The target is fatty acid-binding protein 5.

Target sequence: MATVQQLVGRWRLVESKGFDEYMKEVGVGMALRKVGAMAKPDCIITSDGKNLSIKTESTLKTTQFSCKLGEKFEETTADGRKTQTVCNFTDGALVQHQEWDGKESTITRKLEDGKLVVVCVMNNVTCTRVYEKVE

Starting minibinder sequence: MEELKRELVSAFIAIVRAHRSSDIILDKMLDLMDGFIDRVENSDYSESQKEEFLRFMLRKFVYYFYLVIEQERQ

Co-folded model of the target and the binder:
């Protein structure tokens, strides 16, 4: 049975497709999109099954959020949005749903072939980023 | 074009000198770059000149922000 504990660890970005398009759809300005494209972040996920923390570390910036699964919270994103966010673990995937200014986006994290596959969706724009486990 | 490039570099230097936090410097540099992008896009420069300036701007951002990151890690 898959649980959120399978996603726990430090993960390093190794592949990215559609990230600029996704950021543009979200409303990120050109300067931050260009700068963000140069980043190769690590993603650190911790959880006790009920509580979740995701930290993103890069040479440019470190961001982090903590929450309880299933409970809405206010998230400040790396690009500065204040979103109403809820994270749920369902069907083997960690699903992060964000709402702000009448808009929405979903970030799905799942283990596939030992890799952390992160899919970001807004409207009909999809980004896929793949991370490998770092011990 | 050379004068615009000088204006950009001077502004980056001013930001770096005015602040100690890399987070604040990053935010200020990003705001500055968005402003220059808008100015260049609304200018009479050719598309080639616009591309040249954007590449110059990104190179200078990397240079000055890397110095900030190095100093912060000391």
């Amino acid at each position: 049975m898959a649980t959120v504990q399978q996603l726990v660890g430090r993960w390093r970005l190794v592949e990215s497709k559609g990230f600029d398009e996704y950021m543009k759809e979200v409303g990120v300005g050109m300067a931050l999109r260009k700068v963000g494209a140069m980043a190769k972040p690590d993603c650190i996920i911790t959880s006790d099954g009920k509580n979740l923390s995701i930290k993103t570390e890069s040479t440019l910036k470190t961001t982090q959020f903590s929450c309880k699964l299933g409970e809405k919270f206010e998230e400040t994103t790396a690009d500065g949005r204040k979103t109403q966010t809820v994270c749920n673990f369902t069907d083997g995937a960690l699903v992060q749903h964000q709402e702000w200014d009448g808009k929405e986006s979903t970030i799905t994290r799942k283990l596939e072939d030992g890799k952390l596959v992160v899919v970001c969706v807004m409207n009909n724009v999809t980004c896929t980023r793949v991370y490998e486990k770092v011990e | 074009m050379e004068e615009l490039k000088r204006e950009l570099v001077s502004a980056f230097i001013a930001i770096v000198r005015a602040h100690r936090s890399s987070d604040i410097i990053l935010d200020k540099m990003l705001d500055l770059m968005d402003g220059f992008i808008d100015r260049v896009e609304n200018s009479d420069y050719s598309e080639s000149q616009k591309e040249e300036f954007l590449r110059f701007m990104l190179r200078k951002f990397v240079y000055y922000f890397y110095l900030v990151i190095e100093q912060e890690r000391q």

All structures and changes in binding described here are predictions, not measurements.

## Candidate 1: M33→L

Binder M33, in helix 2, rests against target A31. Does the swap M33→L make binding tighter or looser than in the starting design?

Result: Much looser, by prediction. No reliable bound arrangement emerges. Methionine's slender, flexible chain may fit where branched leucine cannot.

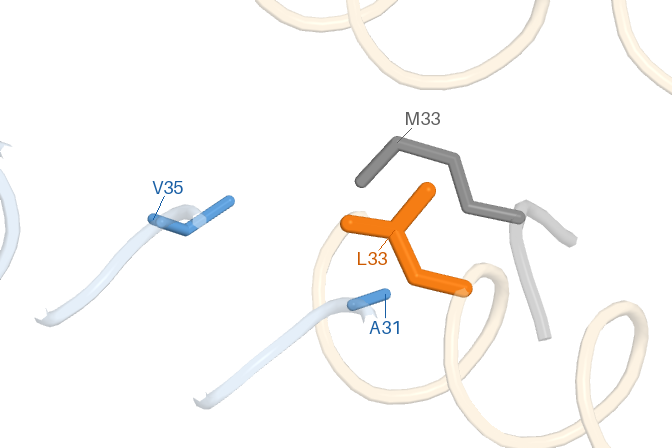
M33→L near target A31 and V35, with the old side chain gray, the new one orange and target residues blue. Here and below, any dashes link polar atoms that lie close in one sampled model; the discussion ignores those that don't recur across predictions.

## Candidate 2: F65→E and L67→E

In binder helix 3, F65 touches target loop residue L60, while L67 has no stable contact. Could F65→E with L67→E weaken the interaction?

Result: Yes, it is expected to weaken greatly. The binder's placement becomes uncertain. A charge beside hydrophobic target L60 may be costly, though neither swap is tested alone.

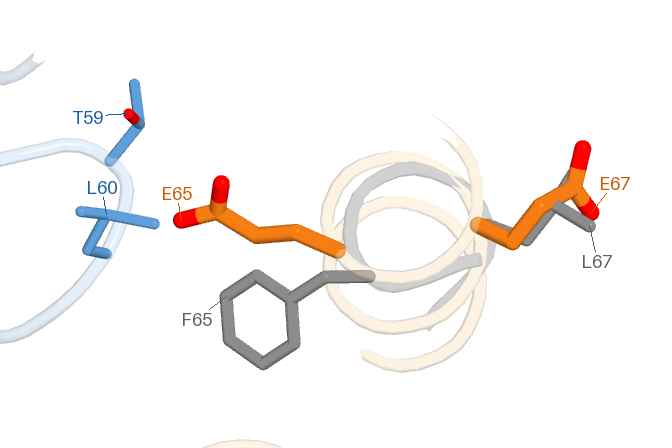
F65→E and L67→E overlaid on the earlier pose, with target T59 and L60.

## Candidate 3: L30→I

Binder L30, in helix 2, sits against target helix residues A31, L32 and V35. Is L30→I a gain-of-affinity swap?

Result: Yes, predicted affinity improves, and this becomes the current lead. Isoleucine touches the same residues, so branching nearer the backbone may simply fit this hydrophobic patch better.

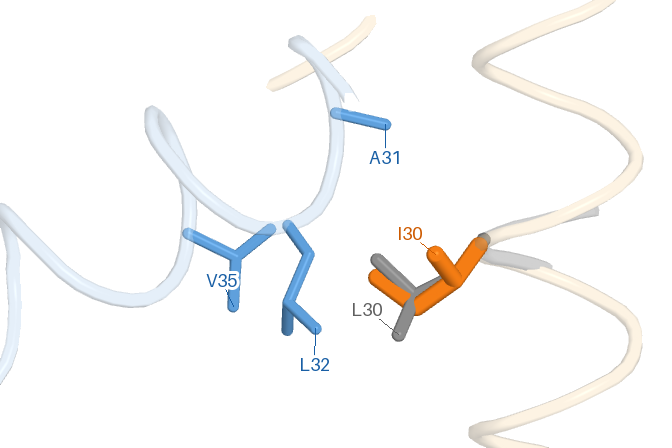
L30→I with target A31, L32 and V35.

## Candidate 4: I69→Y

Binder I69, in helix 3, grazes target T59. True or false: I69→Y strengthens binding.

Result: False; modelled binding is far weaker than the current lead's. No convincing complex forms, perhaps because tyrosine is too bulky beside this target loop.

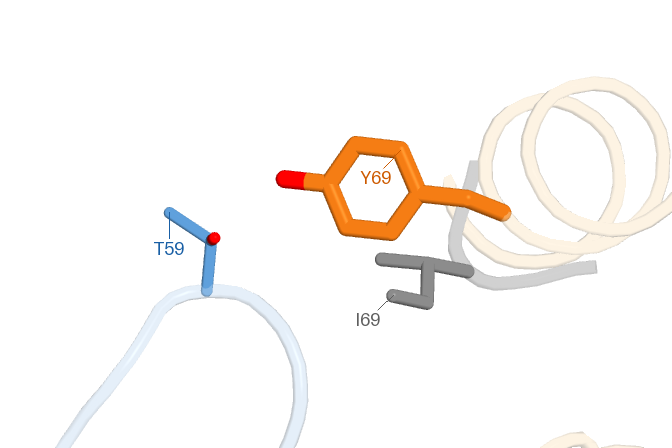
I69→Y with target T59.

## Candidate 5: M33→I

Binder M33 leans on target A31. Is M33→I a swap I would regret ordering?

Result: Probably; computed binding gets much worse. The binder finds no clear placement, suggesting that hydrophobicity alone cannot replace methionine's shape.

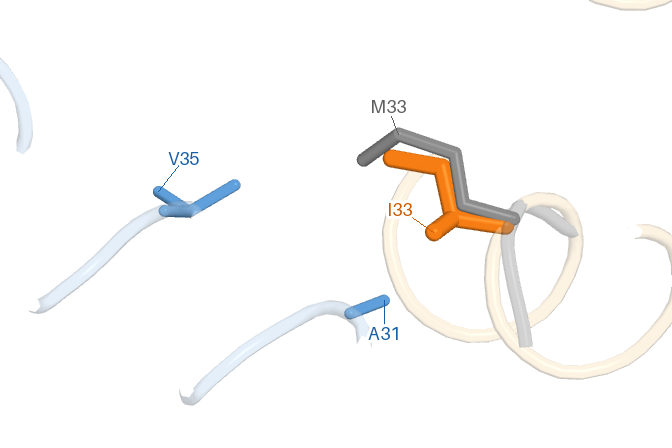
M33→I overlaid on the earlier pose, with target A31 and V35.

## Candidate 6: M33→N

M33→N replaces the same binder methionine, beside target A31, with an amide. Would this candidate bind any differently from the current lead?

Result: Yes, far more weakly in the prediction. The complex is unresolved, and asparagine is plausibly too short and polar for this spot.

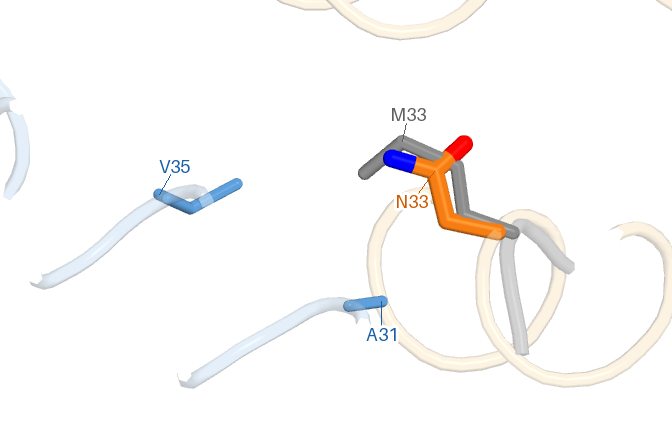
M33→N overlaid on the earlier pose, with target A31 and V35.

## Candidate 7: Y66→K

Binder Y66, in helix 3, makes no consistent target contact. Does Y66→K tighten or loosen binding?

Result: It tightens predicted binding and joins L30→I in the current lead. Lysine has no consistent contact either, so the contacts leave this gain unexplained.

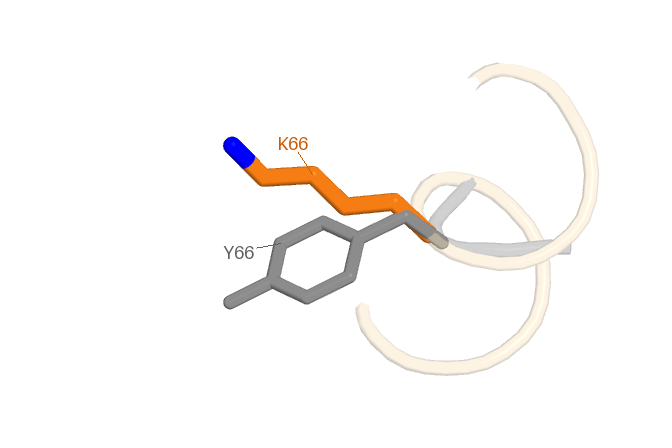
Y66→K, with no target residue close enough to draw.

## Candidate 8: F61→W

Binder F61, in helix 3, lies against target V35 and L60. Could F61→W weaken the interaction?

Result: Yes, a large loss is predicted. Tryptophan keeps both contacts and adds target M38, so lost contacts are not the explanation. The larger ring may sit awkwardly.

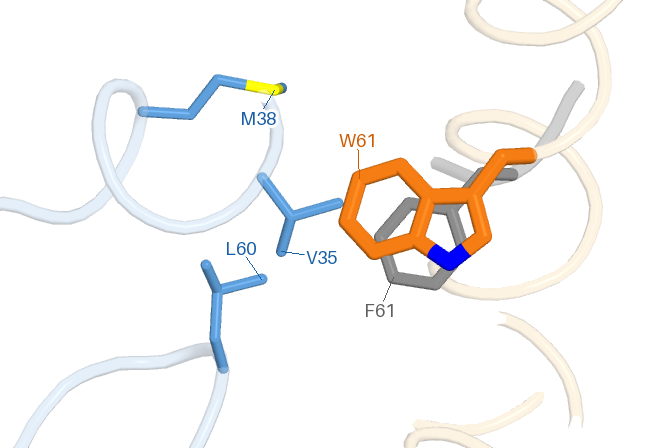
F61→W with target V35, M38 and L60.

## Candidate 9: L54→Q and F61→Q

In binder helix 3, L54 brushes target K34, and F61 meets target V35 and L60. Do L54→Q and F61→Q together raise affinity?

Result: No, computed affinity falls sharply. Binder Q54 only skims target M30 and K34, while binder Q61 grazes target V35 and loses L60. Lost aromatic packing is a likely cause, though either swap could contribute.

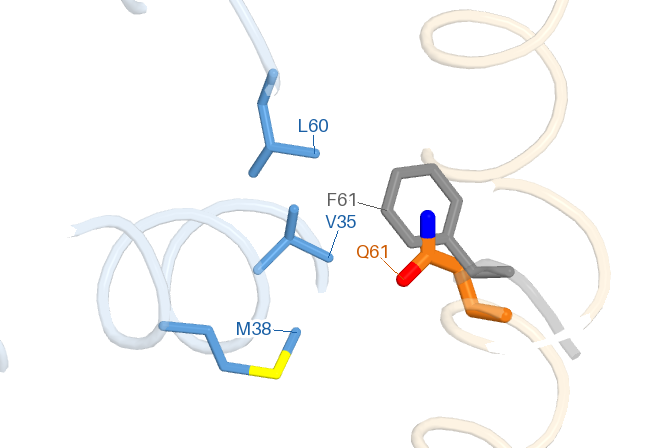
F61→Q with target V35, M38 and L60.

## Candidate 10: D34→L

Binder D34, in helix 2, hydrogen-bonds to the backbone of target A31. True or false: D34→L strengthens binding.

Result: False; predicted binding is much weaker, with no dependable pose. Leucine's side chain cannot make this bond, which probably anchors the binder near the start of the target helix.

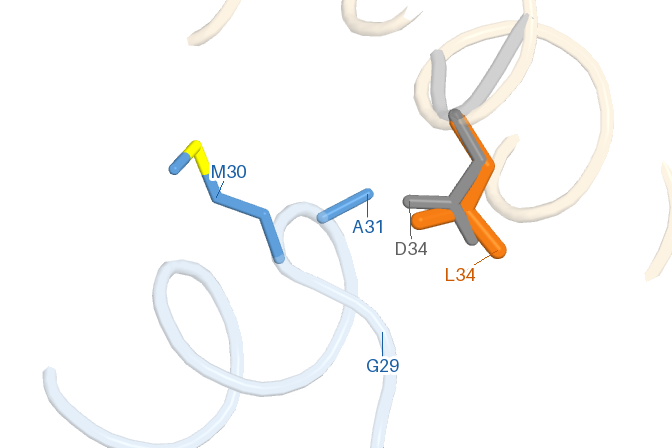
D34→L overlaid on the earlier pose, with target G29, M30 and A31.

## Candidate 11: L26→F and L54→D

Binder L26, in helix 2, rests on target strand residue K61, and binder L54 just reaches target K34. Would I regret ordering L26→F with L54→D?

Result: No, modelled binding improves, and both swaps enter the current lead. Binder F26 touches target L32 as well as K61, while binder D54 presses against target K34 and forms a salt bridge with it. Binder I37 gains target K34, and target L60 trades contact with binder F61 for I69. Broader packing and charge pairing may both help, but their shares are unknown.

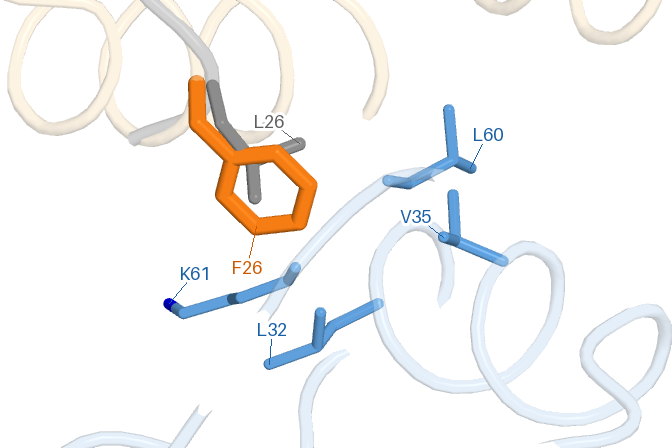
L26→F with target L32, V35, L60 and K61.

## Candidate 12: M33→E

Binder M33 now only brushes target A31 and V35. Would M33→E make any difference to binding?

Result: Yes, it is predicted to be far weaker. Binder E33 grazes target A31. Binder F26 gains target V35 and binder D27 forms a salt bridge with target K61, but binder D34 loses packing against target A31, as do binder I37 and L58 against target K34. A charge in this nonpolar patch may shift the interface.

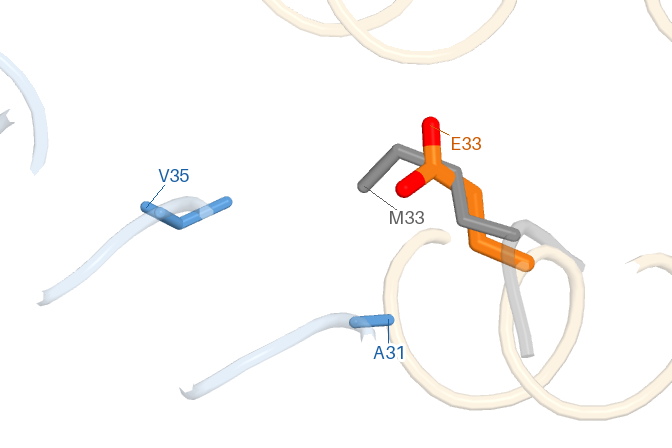
M33→E with target A31 and V35.

## Candidate 13: I30→V and D34→L

Binder I30 contacts target A31 and L32. Binder D34 touches target A31 and hydrogen-bonds to the target backbone at M30 and A31. Is binding tighter or looser with I30→V and D34→L?

Result: Much looser than the current lead, by prediction, with no settled pose. D34→L was damaging alone and may account for this, leaving valine's effect unclear.

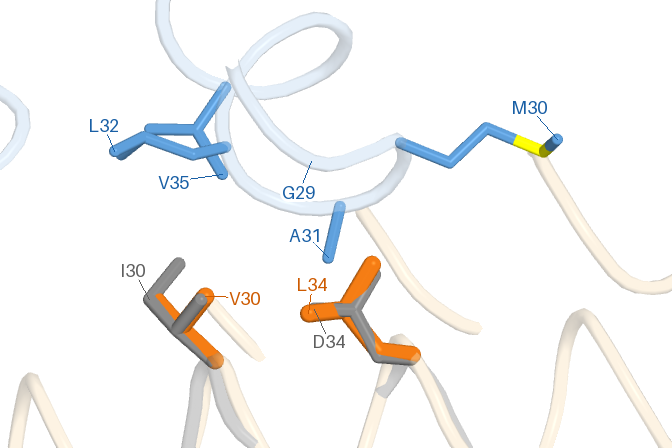
I30→V and D34→L overlaid on the earlier pose, with target M30, A31, L32 and V35.

## Candidate 14: I30→Y and M33→T

Binder I30 sits on target A31 and L32, while binder M33 skims target A31 and V35. Could I30→Y with M33→T weaken the interaction?

Result: Yes, the expected loss is large, and the binder cannot be placed reliably. Tyrosine may crowd the target helix and threonine may lack methionine's reach, but the effects cannot be separated.

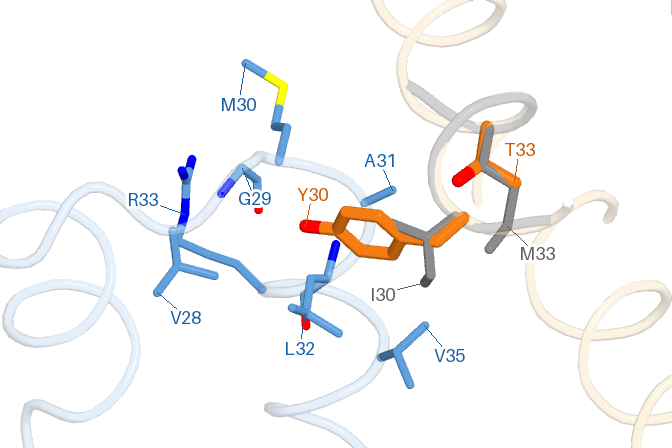
I30→Y and M33→T overlaid on the earlier pose, with target residues including A31, L32 and V35.

## Candidate 15: I37→V and D54→P

Binder I37, in helix 2, touches target M30, A31 and K34, and binder D54 pairs with that lysine. Do I37→V and D54→P bring a gain in affinity?

Result: No, predicted affinity drops steeply. Both new residues touch only target M30, and binder I69 loses target L60. Binder F26 gains target V35 and binder D27 pairs with target K61, apparently without compensating. Reduced packing, the lost salt bridge and proline's strain on helix 3 could each matter.

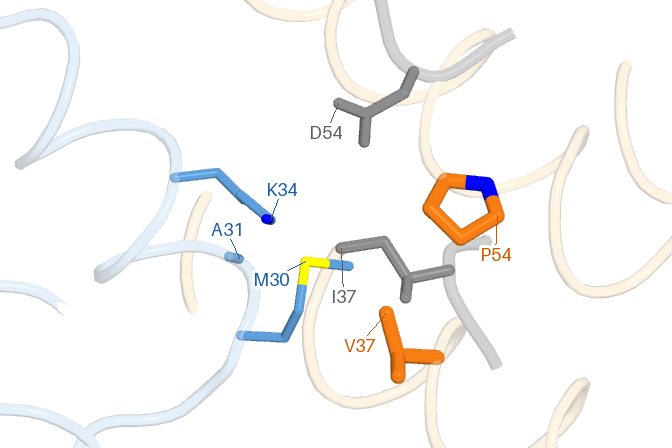
I37→V and D54→P with target M30, A31 and K34.

## Candidate 16: D27→F and F65→Q

Binder D27, in helix 2, lightly touches target K61, and binder F65 lies on target L60. True or false: D27→F with F65→Q strengthens binding.

Result: True, computed binding improves, and both swaps join the current lead. Binder F27 rests against target K61 and D79. Binder Q65 keeps contact with target L60 and adds a hydrogen bond to its backbone. Binder D23 also gains a salt bridge with target K61, and binder F26 reaches target V35. The added packing and polar bonds plausibly help, though neither swap can be credited alone.

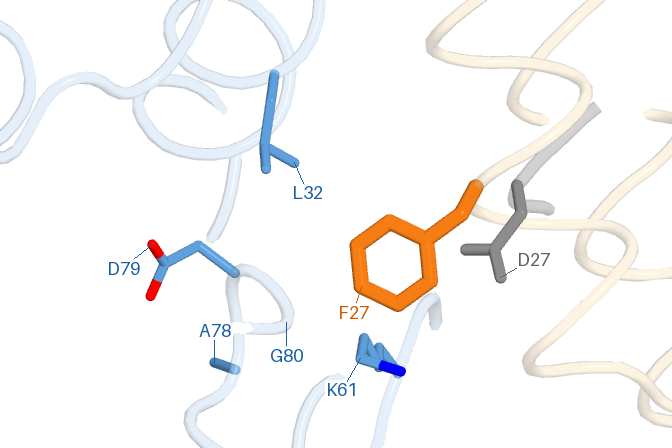
D27→F with target L32, K61, A78, D79 and G80.

## Candidate 17: D34→F and I69→M

Binder D34 touches target A31 and bonds to its backbone, while binder I69 meets target L60. Are D34→F and I69→M a pair I would regret ordering?

Result: Probably; predicted binding is far worse, so the current lead stands. No trustworthy pose appears. Losing aspartate's hydrogen bond is a likely cause, although the methionine may contribute.

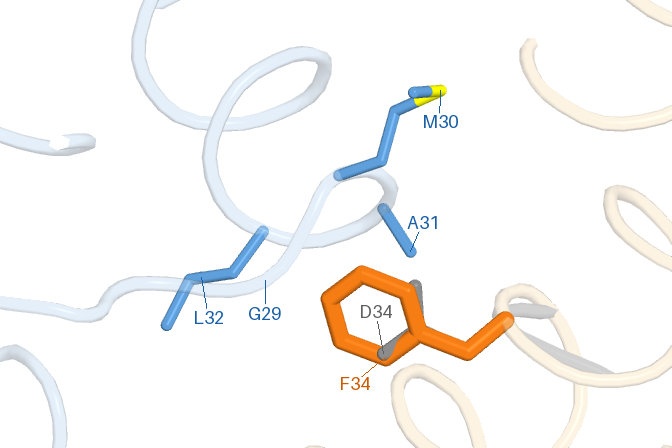
D34→F overlaid on the earlier pose, with target G29, M30, A31 and L32.

## Which design ranks highest?

Candidate 16 does, carrying L26→F, D27→F, L30→I, L54→D, F65→Q and Y66→K. It is predicted to bind far better than the start, with a confidently modelled interface.

Final sequence: MEELKRELVSAFIAIVRAHRSSDIIFFKMIDLMDGFIDRVENSDYSESQKEEFDRFMLRKFVYYQKLVIEQERQ

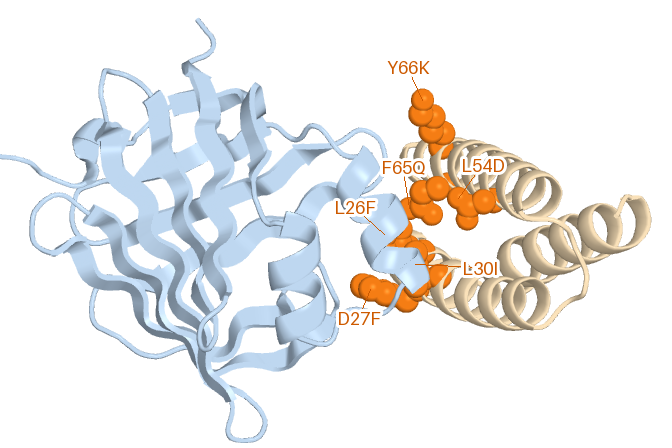
The final complex, with the target pale blue, the binder pale orange and side chains that differ from the start as orange spheres.

## What does this target want from a binder?

The predictions favor closely fitted hydrophobic side chains against the target helix from M30 to M38: binder I30, M33, I37, L58, F61 and V62. Two binder aspartates complement them, D34 bonding to the backbone of target A31 and D54 pairing with target K34.

Around target K61, the favored design places binder F26 and F27 alongside acidic D23. Target L60 receives packing from binder V62 and I69 and a backbone hydrogen bond from binder Q65. Support for binder F26, F27, D54 and Q65 comes only from paired swaps, while binder K66 is favored without a steady contact.

In the binder, the predictions argue against replacing M33, even with leucine or isoleucine, making D34 hydrophobic, or enlarging F61 to tryptophan or I69 to tyrosine. Tyrosine at 30, proline at 54, glutamine at 61 and glutamate at 65 also warrant caution, though each appears only alongside another swap.